Side-chain replacements in a nanobody against a bacterial plasmid stabilization protein

Target, a bacterial plasmid stabilization protein: MIIEFLDEAEQELFEAAYWYESKEAGLGIRFRNEIFHILNRIIDDPLLWRERTGGYRRVNCLIFPYFVPFFIRGNKIIIAAIAHDHRKPGYWKSRA

Starting nanobody, numbered sequentially along the chain: EVQLVESGGGLVQAGGSLRLSCVASGIDVATDYMAWYRQPPGNERDWVATILRRIILYADSVKGRFTVSRDNAKNTLYLQMNSLEPEDTATYYCWDQNRKIWGQGTLVTVSS

In silico complex, binder last:
Amino acid sequence: MIIEFLDEAEQELFEAAYWYESKEAGLGIRFRNEIFHILNRIIDDPLLWRERTGGYRRVNCLIFPYFVPFFIRGNKIIIAAIAHDHRKPGYWKSRA
Amino acid sequence: EVQLVESGGGLVQAGGSLRLSCVASGIDVATDYMAWYRQPPGNERDWVATILRRIILYADSVKGRFTVSRDNAKNTLYLQMNSLEPEDTATYYCWDQNRKIWGQGTLVTVSS
């Protein structure tokens, strides 16, 4: 299956990593590393993650208050957002 | 058919530089989830760098010395390696995470 990383998700990842780096040197790098670790887990077994109401799946960050919501559409895994836990629930659902 | 073809490896003195190329076909280097790996002689494959769109990650061991870039018109991924050390000696591989496809590898030898 093929990861498709949406423009909005890319921008969110870039903004979050930049913000963390501004708080502590190297923290933005750690954030990006965790997101890419999550992407690897998703692509290795996308069906491992339960489907939720609204037809999406998600993987939570271990140490950051973020999660990665994704959709499965045919042979594509659509990374819809790099979402902060405290943003409006489901704000990214219209992207997919 | 998806193919990845690495080139640019060779023998270089410590402190030197090399640029590796990965020419891709059947995929789009601009958007695919791609990486560089290396396999030192007699050892397991080690992660070097990852690129997805404009976001690039580096292993701590190469950060500041190696740079990933690409030429979308040539569908080519590059690894610029500066300040090379004997510990950088390895076969370097291009990897497409989406397709689970390796290139054939290109050998880099760094002499002291």
């Amino acid at each position: 299956m093929i990861i498709e990383f949406l423009d909005e998700a890319e921008q969110e990842l870039f903004e979050a990593a930049y913000w963390y780096e501004s708080k502590e040197a190297g923290l933005g790098i750690r954030f990006r590393n965790e997101i890419f670790h999550i992407l690897n887990r998703i692509i290795d077994d996308p069906l491992l993650w339960r489907e939720r109401t609204g037809g999406y799946r998600r993987v939570n960050c271990l140490i950051f208050p973020y999660f990665v919501p994704f959709f499965i559409r045919g042979n594509k895994i659509i990374i819809a957002a790099i979402a902060h836990d405290h943003r409006k629930p489901g704000y990214w659902k219209s992207r997919a | 058919e998806v193919q990845l073809v690495e080139s640019g490896g060779g023998l270089v003195q410590a402190g030197g530089s090399l640029r590796l190329s990965c020419v891709a076909s059947g995929i789009d280097v601009a958007t695919d989830y791609m990486a560089w790996y290396r396999q030192p002689p007699g050892n397991e494959r080690d992660w070097v760098a990852t690129i997805l769109r404009r976001i690039i990650l580096y292993a701590d061991s190469v950060k500041g010395r190696f740079t990933v870039s690409r030429d979308n018109a040539k569908n080519t991924l590059y690894l610029q390696m500066n300040s090379l050390e004997p510990e950088d000696t390895a076969t370097y591989y291009c990897w497409d995470q989406n397709r689970k496809i390796w290139g054939q590898g290109t050998l880099v030898t760094v002499s002291s």

All structures and binding outcomes here are predictions, with no experimental measurements behind them.

1. Binder L52, in CDR2, rests against target F5 and F36 and is replaced in L52F. The mutant is predicted to behave as a severely compromised binder. No reliable pose emerges; a rigid ring may fit poorly between the target's phenylalanines.

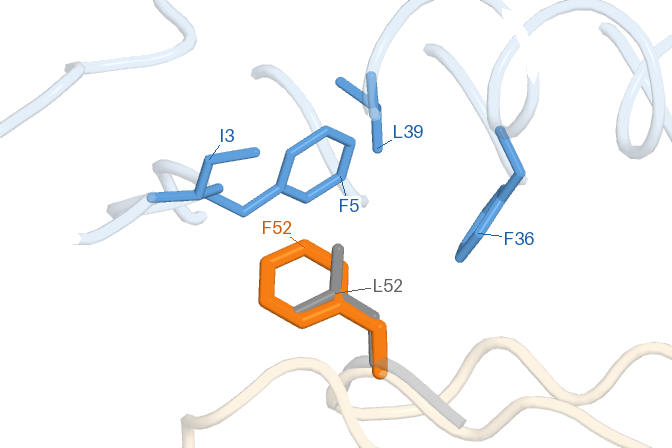
L52F, overlaid on the earlier pose, with the old side chain gray, the new one orange and target F5 and F36 blue. Only one of the repeated predictions is pictured each time, with dashes for its possible hydrogen bonds; the description keeps to bonds found in a majority of the models.

2. R53G removes a CDR2 arginine that forms salt bridges with target D7 and E10 and hydrogen-bonds to the F5 backbone. Applied to the working design, still the starting sequence, it strongly disfavors predicted binding. The pose is uncertain, plausibly because glycine offers nothing in place of those contacts and makes the loop more flexible.

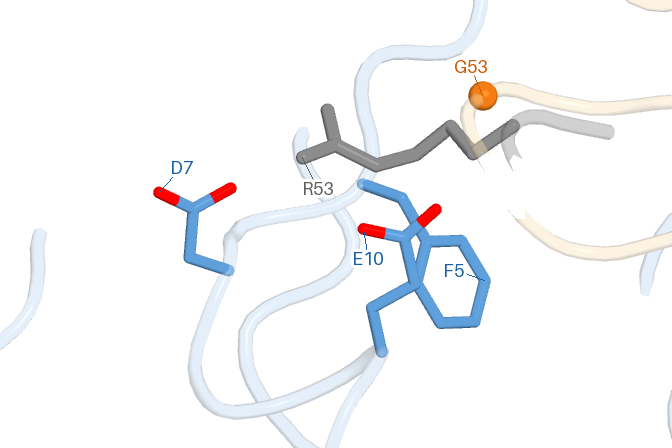
R53G beside target F5, D7 and E10.

3. L57T and K100V replace a CDR2 leucine lying on target R32 and F36 and a CDR3 lysine paired with target D44. The modelled grip loosens greatly. No dependable structure results, and lost nonpolar surface, lost charge or both could be responsible.

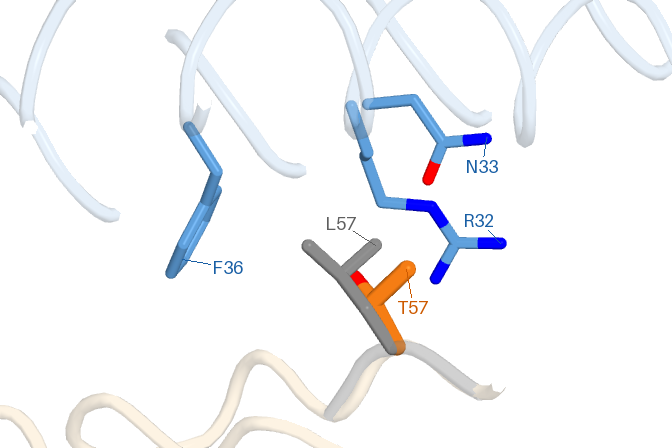
L57T, overlaid on the earlier pose, near target R32, N33 and F36.

4. R53M puts methionine in place of the arginine that engages target F5, D7 and E10. With this replacement, the complex is expected to be far less stable. The binder cannot be placed reliably, suggesting that chain length alone does not substitute for arginine's polar contacts.

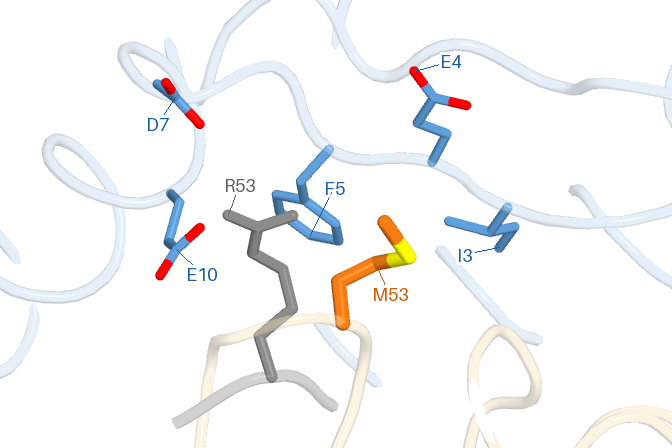
R53M beside target F5, D7 and E10.

5. I55M, L57I and N98T come together. Binder I55 touches target E10, L13 and F36, L57 touches R32 and F36, and N98, in CDR3, meets I2 and hydrogen-bonds to the I3 backbone. The mutant is modelled as a much poorer binder. Without a trustworthy pose, the loss cannot be traced to any one replacement.

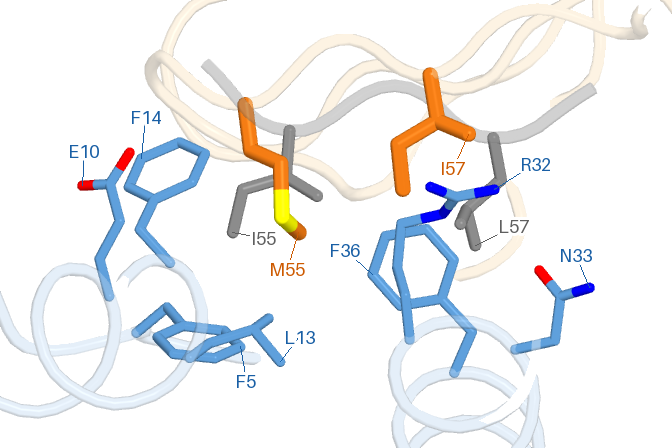
I55M and L57I near target E10, L13, R32 and F36.

6. R99K exchanges a CDR3 arginine that leans on target I2. The replacement heavily disfavors computed binding. No clear pose is found although the charge is preserved, and the original contact does not explain so large an effect.

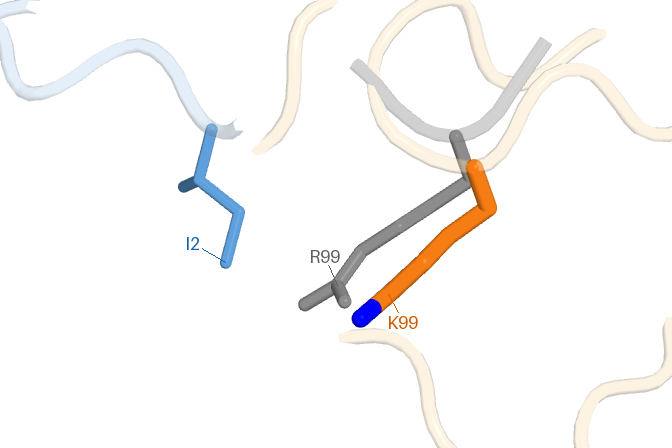
R99K beside target I2.

7. L52M places an unbranched chain where leucine meets target F5 and F36. The predicted hold on the target weakens sharply. The geometry is unresolved, but together with L52F this suggests that leucine's shape matters beyond its hydrophobicity.

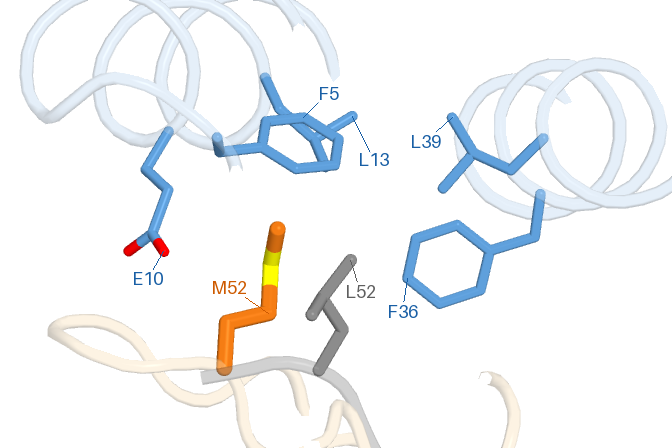
L52M near target F5, L13 and F36.

8. I55P, L57G and R99F alter residues that touch, respectively, target E10, L13 and F36; R32 and F36; and I2. The resulting complex is expected to be much less stable. It has no settled pose, perhaps because proline and glycine disturb the CDR2 backbone, though the effects are not separable. The starting sequence remains the working design.

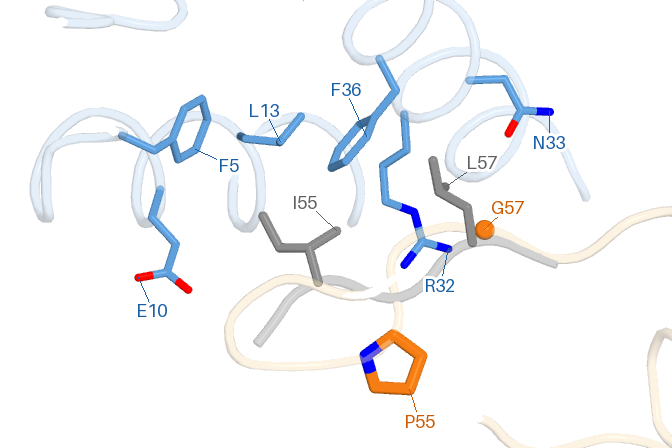
I55P and L57G, overlaid on the earlier pose, near target L13, R32 and F36.

9. Y33W enlarges a CDR1 tyrosine that contacts target I3, F36 and N40, with a hydrogen bond to N40. The mutant is predicted to be an improved binder and becomes the working design. W33 gives up that bond but keeps those neighbors and adds target L39 and I43, while binder Q97 leaves I43 to bond with N40. The broader ring probably covers this largely nonpolar helix face more fully.

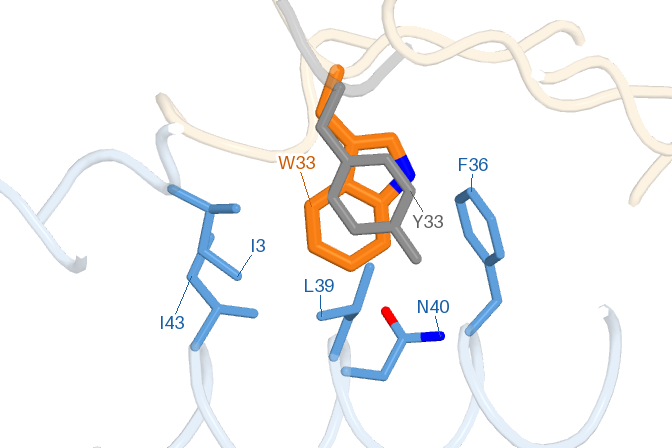
Y33W among target I3, F36, L39, N40 and I43.

10. Q97R replaces the CDR3 glutamine now hydrogen-bonded to target N40. Applied to the working design, it favors predicted binding and is kept. R97 retains the bond and takes over the salt bridge to target D44 from binder K100. Arginine likely suits the site because its long, charged side chain can serve both partners.

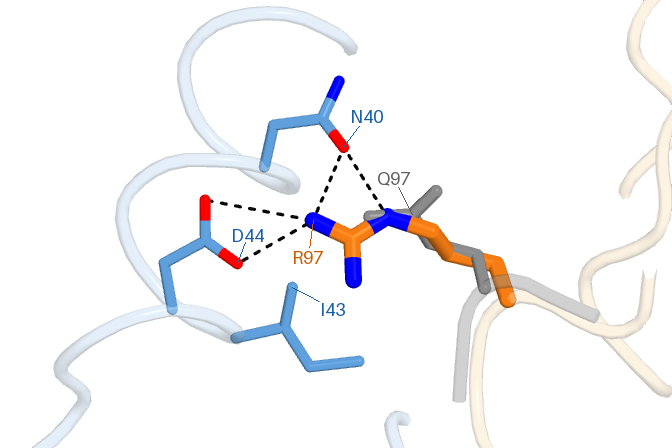
Q97R beside target N40, I43 and D44.

11. T50M and N98W replace a CDR2 threonine against target F36 and the asparagine that touches target I2 and bonds to the I3 backbone. The computed grip slackens markedly, and both are dropped. M50 still meets F36, while W98 contacts I3 and I43 without the backbone bond. Binder W33 loses I43, so crowding may add to the cost of the missing bond.

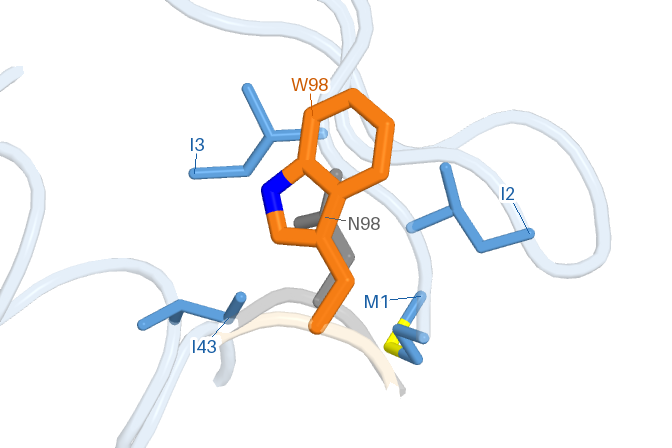
N98W near target I2, I3 and I43.

12. L52M, I55V and L57F change CDR2 residues that all touch target F36, along with F5, L13 and R32, respectively. If the binder acquires them, the complex is expected to be far less stable, so the working design stands. F57 keeps the leucine's partners, M52 keeps only F5, and V55 lies against target F5, E10, L13 and F14. L52M, unfavorable alone earlier, is a plausible contributor.

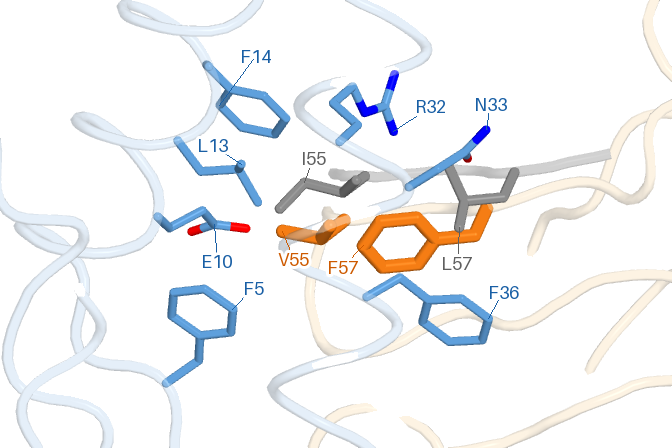
I55V and L57F near target F5, L13, F14, R32 and F36.

13. I56V shortens a CDR2 residue whose backbone hydrogen-bonds to target R32. The mutant is modelled as roughly equivalent to the working design and is not adopted. The bond persists, presumably because a main-chain contact depends little on the side chain.

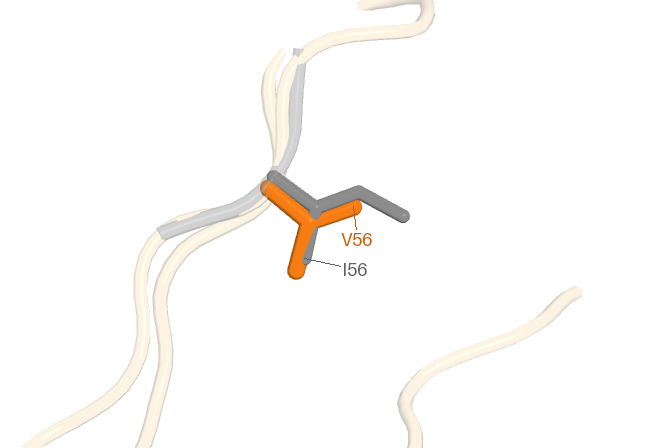
I56V, with no target residue near enough to draw.

14. I56L and L57W replace that same isoleucine and the leucine resting on target R32 and F36. The pair favors computed binding and is carried forward. L56 keeps its backbone bond, while W57 bonds to the R32 backbone and lies on target F36 and L39. Binder W47, in the framework, reaches F36 as binder L52 and I55 leave it. The indole's broad face and hydrogen-bond donor may explain the gain, although L57W is not tested alone.

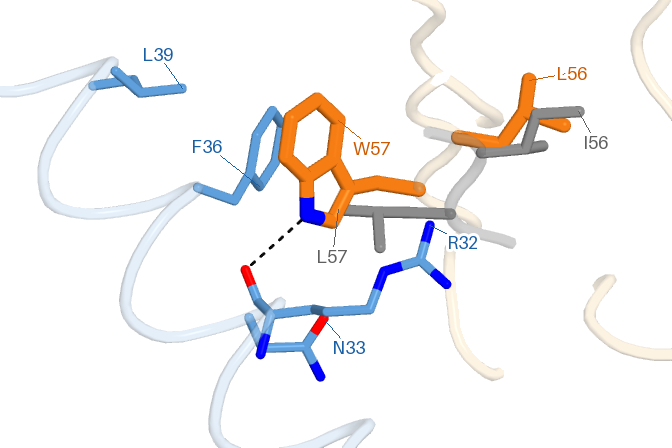
I56L and L57W near target R32, F36 and L39.

15. R53Y, R54H and N98Y come together. Binder R53 engages target F5, D7 and E10, R54 pairs with E10 and touches F14, and N98 meets I2 and the I3 backbone. The predicted grip tightens, and all three enter the working design. Y53 lies on target E4 and F5, H54 hydrogen-bonds to E10 and still touches F14, and Y98 keeps the asparagine's contacts while adding target I43. Aromatic packing and hydrogen bonding apparently offset the lost salt bridges, but no single replacement can be credited.

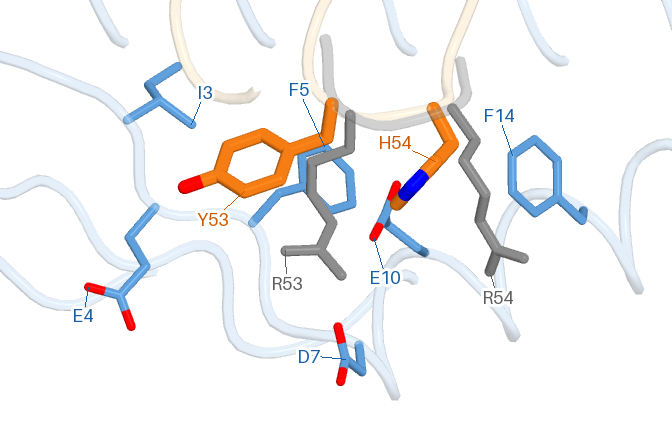
R53Y and R54H near target E4, F5, D7, E10 and F14.

16. Y98I replaces the tyrosine that spans target I2 and I43 and bonds to the I3 backbone. With isoleucine, the complex is expected to be much less stable, and Y98 stays. Of those partners, I98 retains only I43. Since the mutant carrying W98 also lacks the backbone bond, hydrophobic bulk alone seems insufficient here.

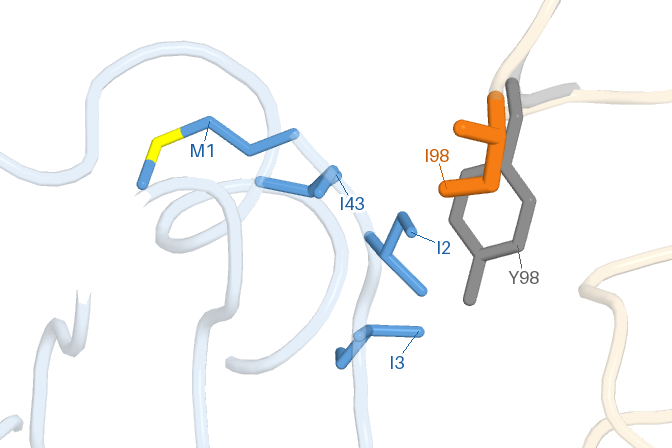
Y98I near target I2, I3 and I43.

The best design is mutant 15, which carries Y33W, R53Y, R54H, I56L, L57W, Q97R and N98Y. Its interface is modelled with confidence, and it is predicted to bind far better than the starting nanobody.

Final sequence: EVQLVESGGGLVQAGGSLRLSCVASGIDVATDWMAWYRQPPGNERDWVATILYHILWYADSVKGRFTVSRDNAKNTLYLQMNSLEPEDTATYYCWDRYRKIWGQGTLVTVSS

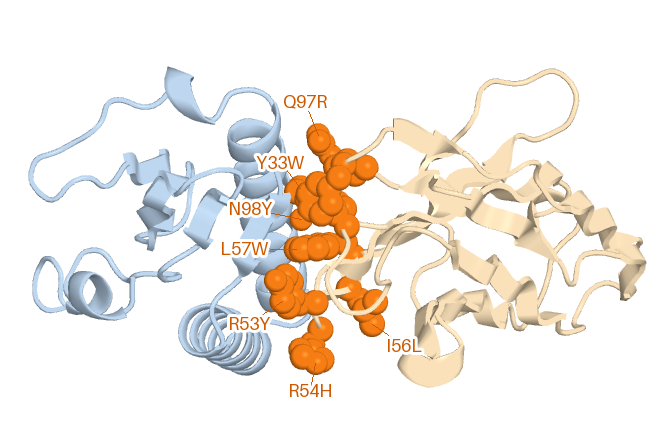
The final complex, with the target pale blue, the binder pale orange and side chains that differ from the start as orange spheres.

The predictions favor a binder that covers target F36, L39 and I43 with large aromatic side chains: tryptophan at binder position 33 and, on evidence from combined replacements, tryptophan at 57 and tyrosine at 98. They also favor arginine at 97 to engage target N40 and D44, and a residue at 98 that preserves the hydrogen bond to the target I3 backbone. Around target F5, E10 and F14, binder Y53 and H54 are favored in combination with Y98, while I55 supplies nonpolar contact. The predictions argue against phenylalanine or methionine at binder position 52, glycine or methionine at 53, isoleucine at 98 and lysine at 99.